# Shaping a minibinder against a Spirosoma dehydratase

A helical proline marks the binding site on the target, 3-hydroxyacyl-ACP dehydratase from Spirosoma, and four side chains of the starting 63-residue minibinder gather around it. All structures and binding effects described here are computed, not measured.

Target sequence: MTEPLVAGSEAVMTFIPHRPPFVLVDTLYVCTDDEAVASFTIPEAGHVLVQDGLFQEPGLLEHQAQVSALQAGYQARQYQLPPQMGYVAGFRHITIHGLPRSGEVVTTTVHTLTRLGSLTALRAETRSEARLLASCEFTVVLEPA

Starting binder: MKTIKKEIIVDLKDPEQREILKKPGFFAFLPGKELDFYRGDIKVSLSSKIEGDKLIIKMIYEI

Here is the predicted structure of the unmutated complex.
Amino acid sequence: MTEPLVAGSEAVMTFIPHRPPFVLVDTLYVCTDDEAVASFTIPEAGHVLVQDGLFQEPGLLEHQAQVSALQAGYQARQYQLPPQMGYVAGFRHITIHGLPRSGEVVTTTVHTLTRLGSLTALRAETRSEARLLASCEFTVVLEPA
Amino acid sequence: MKTIKKEIIVDLKDPEQREILKKPGFFAFLPGKELDFYRGDIKVSLSSKIEGDKLIIKMIYEI
């Protein structure tokens, strides 16, 4: 269970620089240096990343990256460190099995695979309940201050 | 072979939508990046570019 570490998009925005309409993560449940678990409620029709009631592929990939950003922001605050800006250097092994609908809650787990200097390689899996919707590996680079 | 094309158009004159450019991490589909992957048996090619006041995110589906 399941008391969240960070609950709701307003609280999430204190940990990451993203702003509406592009805050694509709502709640953080687990956060260690090597793992994060977060959830997101898919936006309603009218959102730029929703077509025909479905959250589109670029949205899913960005959502997964934002879970990693939230992990990094949360950990920086836990260590009383200033936040660092980061970016996704690349994605690989992308598999999408389906797109979630507006109003659906998805849960994403991000696991660290390796670290090398400013680079961190991660694996992400996004699920609707038990059903796997998407997985990928991606690399995040922290920008110099 | 059948090809279907979809676009997401971000209006960069809209201050809220322009937030997409201010965050490096939202950047899986910034100009210059191309991604190829599968959705089920469908090959998806994802790319983007800026044309005038619009960021165009293009998806090409090959069946």

That proline, target P58, meets binder I8, L46, I57 and M59. Nearby, target E57 forms a salt bridge with binder R39, and target E62 hydrogen-bonds to the backbone of the binder's second helix. Each round edits the reference, the best binder so far. Residues belong to the binder unless marked as the target's.

## Round 1

With K to S at position 23, F to V at 26 and K to I at 33, the binder is predicted to associate about as readily as the reference, which is retained. S23 trades packing on target H18 for hydrogen bonds to target H18 and E62. V26 keeps its backbone bond to target E62 but packs on target F91 instead. Position 33 stays peripheral.

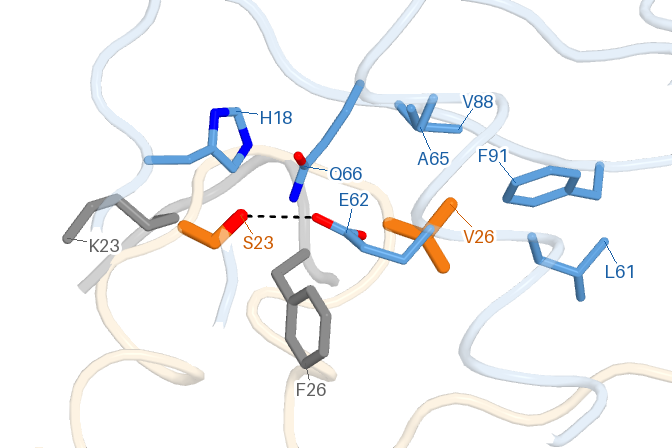
Positions 26 (F to V) and 23 (K to S), overlaid with old side chains gray and new ones orange, near target H18, E62 and F91 in blue. Each close-up shows one of several predicted models, with close polar atoms joined by dashes; the discussion ignores those that don't recur across predictions.

## Round 2

The predicted effect of E to F at position 7, E to Q at 16 and E to D at 19 is an improvement, and all three carry forward. Position 7 keeps its backbone bond to target Q51, position 16 still only grazes the target, and D19 withdraws from target R19. These contacts do not explain the gain, although F29 newly packs on target F91.

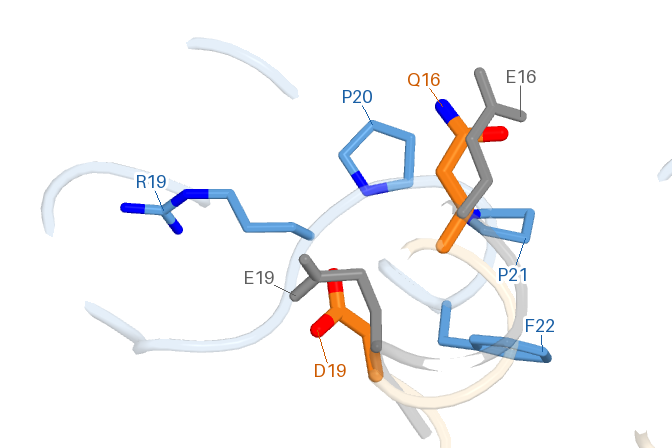
Positions 19 (E to D) and 16 (E to Q) beside target R19 through F22.

## Round 3

Changing K to R at position 6, F to W at 26 and Y to F at 61 brings a large predicted impairment. The pose shifts, and W26 leaves target P58, L61, E62 and F91 for a patch including target H18, A69 and V140, perhaps because indole is too bulky. F61 lacks the hydroxyl that bonded to target E57, while R6 bonds to target Q51 instead of Q56.

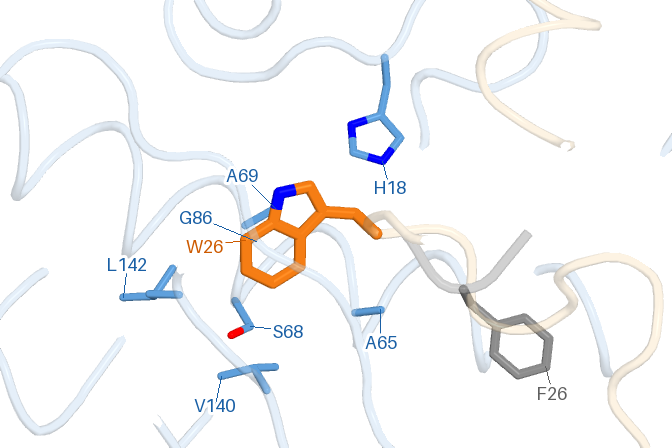
Overlay of F to W at position 26, near target H18, A69 and V140.

## Round 4

After P to E at position 24, F to V at 26 and F to E at 27, computed binding strength is far below the reference's. In a shifted pose, E24 loses target H18, A69 and Y87, and E27 loses target L49 and P58. Since V26 is tolerated in round 1, the likelier culprits are the glutamates, which replace nonpolar rings with charge.

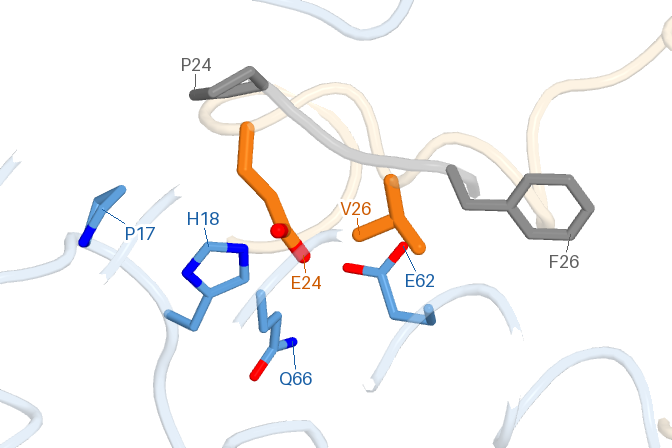
Overlay of positions 26 (F to V) and 24 (P to E), near target H18 and E62.

## Round 5

With F to L at position 26, F to W at 29 and R to V at 39, the binder is predicted to rank above the reference, and replaces it. L26 preserves packing on target P58 and F91. W29 still covers the target strand from V88 to F91, and its indole NH adds a hydrogen bond to the backbone of target A89. V39 gives up the salt bridge but packs on target E57 and I96. The new bond plausibly helps, though no edit is isolated.

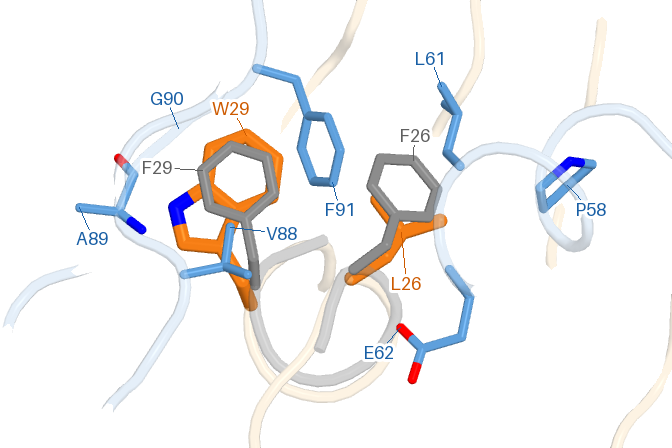
Positions 26 (F to L) and 29 (F to W) with target P58, A89 and F91.

## Round 6

The variant with I to N at position 9, F to L at 27 and M to Y at 59 is predicted to associate less readily than the reference. L27 leaves target L49 and P58 for target F22, while N9 remains marginal. Y59 adds a hydrogen bond to target Q56, apparently too little to offset the lost packing.

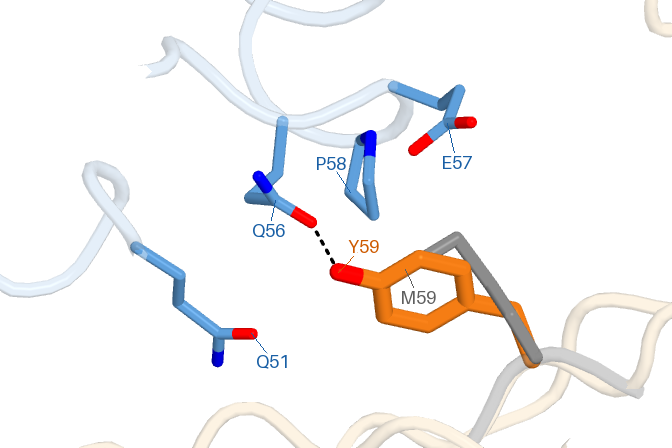
M to Y at position 59, beside target Q56, E57 and P58.

## Round 7

The computed effect of F to N at position 7, Q to L at 16 and P to N at 24 is a large reduction in binding. Contacts at 7 and 16 are unchanged, but N24 loses proline's packing on target P17, H18 and M85 and the backbone bond to target H18. Proline's rigid ring may hold this loop in place.

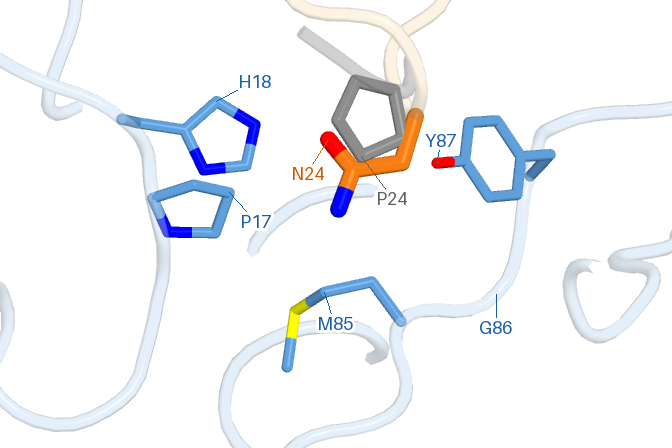
P to N at position 24, near target P17, H18 and M85.

## Round 8

Editing K to R at position 23, L to E at 26 and L to M at 46 is expected to impair binding severely. R23 loses target P17 and H18, while M46 keeps target P58. E26 abandons target P58 and F91 to bond with target H18, suggesting that a carboxylate is unwelcome in the nonpolar space beside target E62.

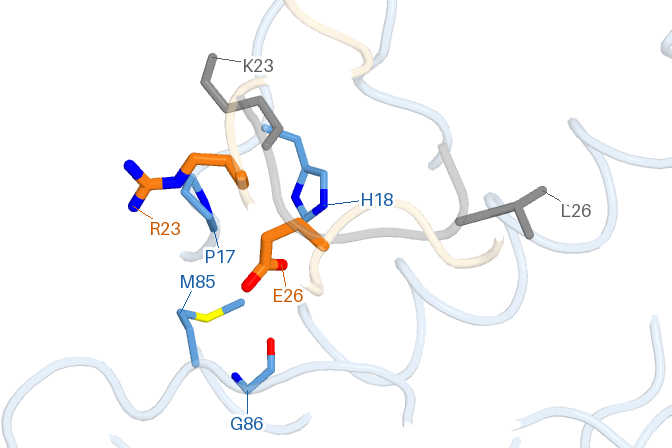
Overlay of positions 26 (L to E) and 23 (K to R), near target P17 and H18.

## Round 9

With I to K at position 8, G to S at 25 and L to M at 35, modelled binding strength is far lower than the reference's. I8 packs on target V48, L49, Q56 and P58, whereas K8 hydrogen-bonds to target V50 and Q51. Contacts at 25 and 35 change little, so uncovering that largely nonpolar patch is a plausible cause.

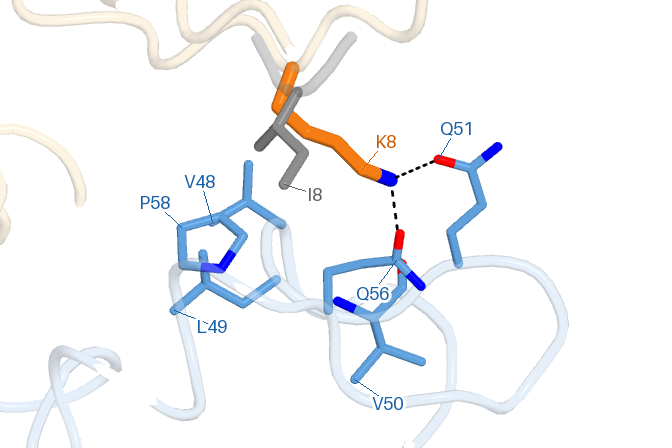
I to K at position 8, among target V48, L49, V50 and Q51.

## Round 10

Given K to E at position 6, F to Y at 7 and L to Q at 26, the binder is predicted to rank far below the reference. E6 loses the hydrogen bond to target Q56, though Y7 keeps its backbone contact. Q26 releases target P58 and F91, suggesting that even uncharged polarity suits this position poorly.

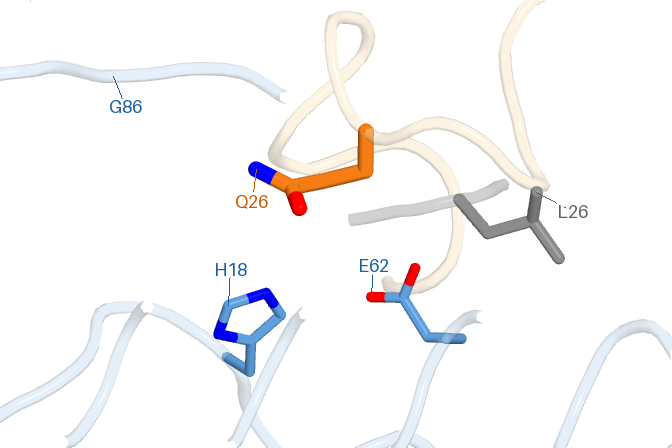
Overlay of L to Q at position 26, near target H18, E62 and G86.

## Round 11

Carrying K to E at position 6, I to M at 20 and F to V at 27, the binder is expected to associate far less readily. M20 still meets target F22, but E6 has no lasting contact. V27 seems too short to span target L49, P58 and E62 as phenylalanine does.

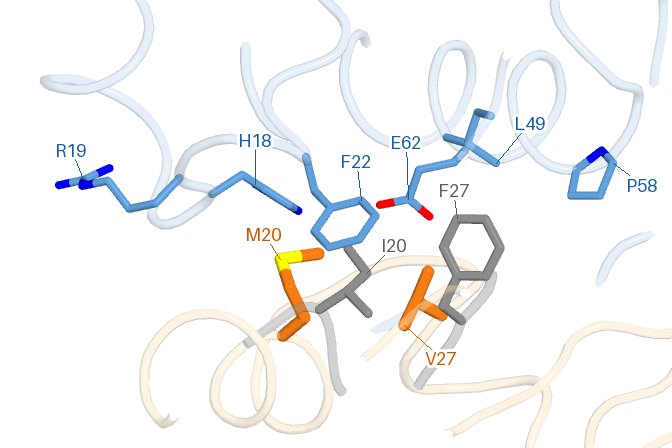
Positions 27 (F to V) and 20 (I to M) with target F22, L49 and E62.

## Round 12

The predicted effect of I to Y at position 20, L to W at 35 and F to W at 37 is a steep reduction in binding. In the reference, these positions cover target F22, E57, F91, I94 and I96. Three enlargements may overcrowd the interface, but no reliable pose emerges, so contacts cannot settle the cause.

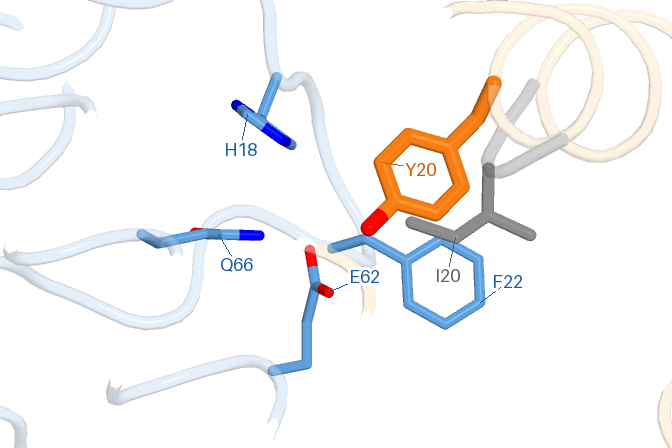
I to Y at position 20, laid onto the reference pose near target H18 and F22.

## Round 13

Changing K to L at position 23, L to V at 35 and F to D at 37 gives a large computed impairment. V35 keeps its partners, but L23 loses the bond to target P17. D37 leaves target E57, I94 and I96 for target H93, and the backbone bond between Y38 and target I96 disappears. The phenyl ring may therefore support strand pairing.

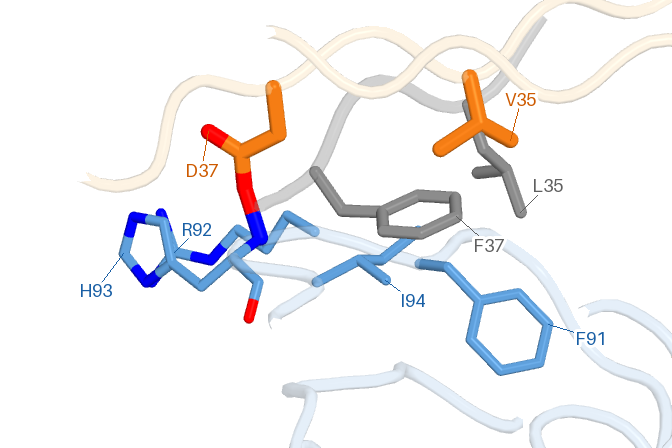
Overlay of positions 37 (F to D) and 35 (L to V), along target F91 through I94.

## Round 14

After I to V at position 9, P to A at 24 and Y to D at 38, predicted binding strength falls far below the reference's. V9 stays marginal and D38 retains its backbone bond to target I96. A24 merely brushes target H18, and neighbouring K23 loses target P17, again suggesting that proline organises the loop.

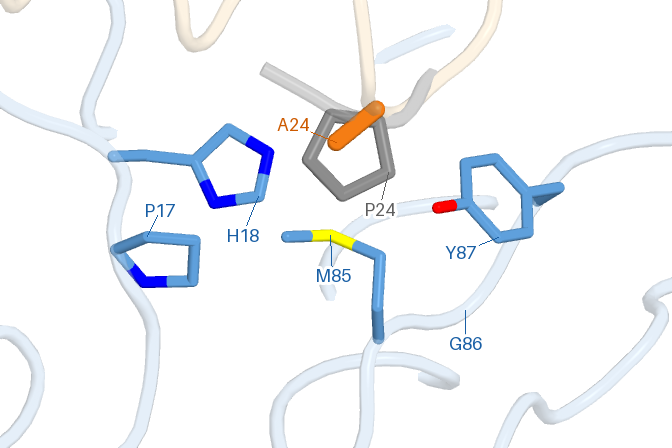
P to A at position 24, near target P17, H18 and M85.

## Round 15

With G to L at position 25, Y to I at 38 and Y to N at 61, the binder ranks far below the reference in predicted binding. L25 gains packing on target F22 and I38 keeps its backbone bond, but the shorter N61 no longer reaches target E57. P24 and L26 also lose contacts, so replacing the flexible glycine between them may distort the loop.

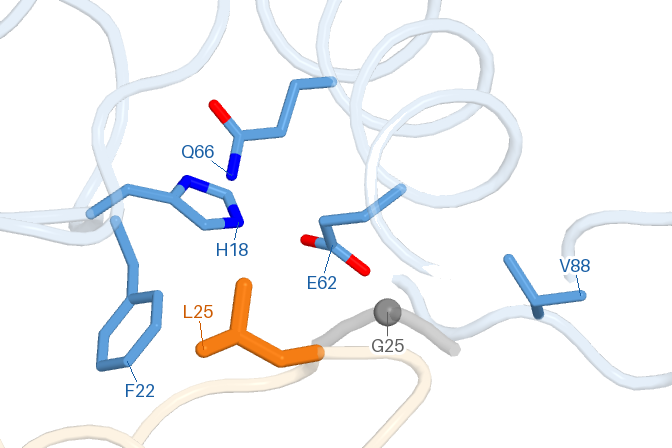
G to L at position 25, near target H18, F22 and E62.

## Round 16

The variant with F to Y at position 27, Y to F at 38 and L to M at 46 is predicted to associate far less readily than the reference. Y27 loses target P58, M46 keeps it, and F38 adds a backbone bond to target I94. A hydroxyl at 27 may be costly to bury, but these modest changes hardly explain so large a loss.

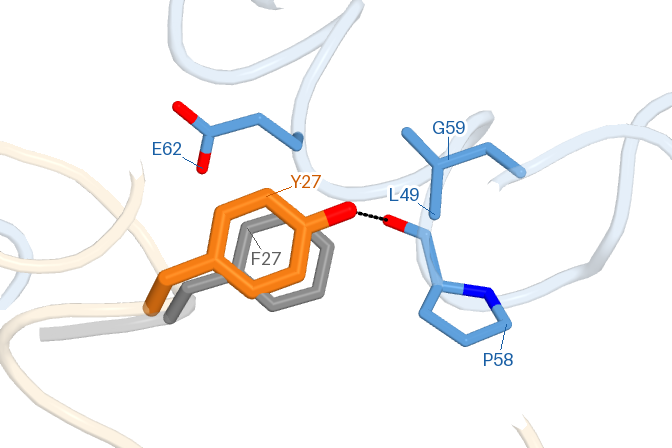
F to Y at position 27, among target L49, P58 and E62.

## Round 17

The modelled effect of I to Y at position 8, W to F at 29 and V to D at 39 is a large reduction in binding. Y8 bonds to target Q56 but loses target L49 and P58. F29 keeps its packing without the bond to target A89, and D39 places negative charge beside target E57. Each could contribute.

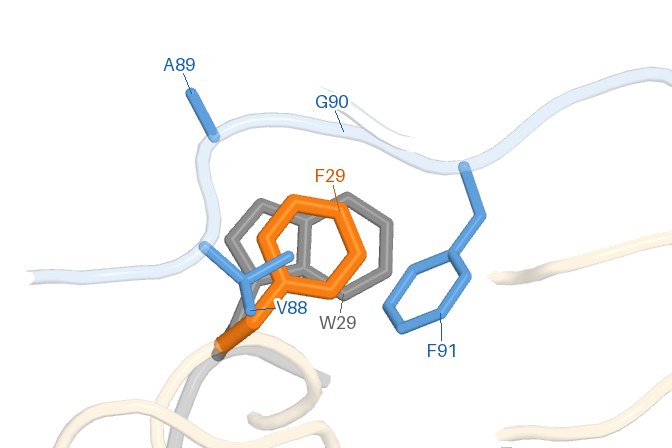
W to F at position 29, against target V88 through F91.

## What the target asks of a binder

The best design comes from round 5 and combines F7, Q16 and D19 from round 2 with L26, W29 and V39. It is predicted to bind far better than the start, through a confidently modelled interface.

Final binder: MKTIKKFIIVDLKDPQQRDILKKPGLFAWLPGKELDFYVGDIKVSLSSKIEGDKLIIKMIYEI

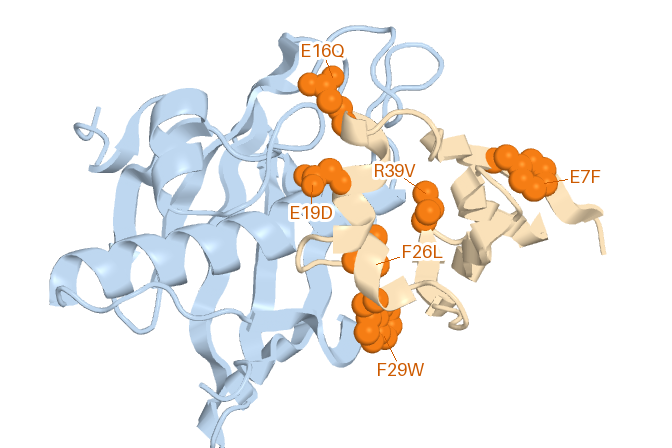
The final complex, with the target pale blue, the binder pale orange and side chains that differ from the start as orange spheres.

Because edits come in groups, individual preferences remain inferences. The predictions favor nonpolar cover around target P58: isoleucine at 8, a moderately sized hydrophobe such as leucine at 26, and phenylalanine at 27, supported by L46 and M59. They favor tryptophan at 29, which both packs on a target strand and bonds to it, and a K23, P24, G25 loop beside target P17 and H18.

On the binder's second strand, L35 and F37 supply hydrophobic packing, while positions 38 and 40 pair with target I96 through the backbone. K6 and Y61 provide hydrogen bonds to target Q56 and E57, and the salt bridge from position 39 appears dispensable.

The predictions argue against charge at 8 or 37, polar or very bulky residues at 26, acid at 6 or 39, and replacement of P24 or F27. New hydrogen bonds look most useful when the existing packing survives.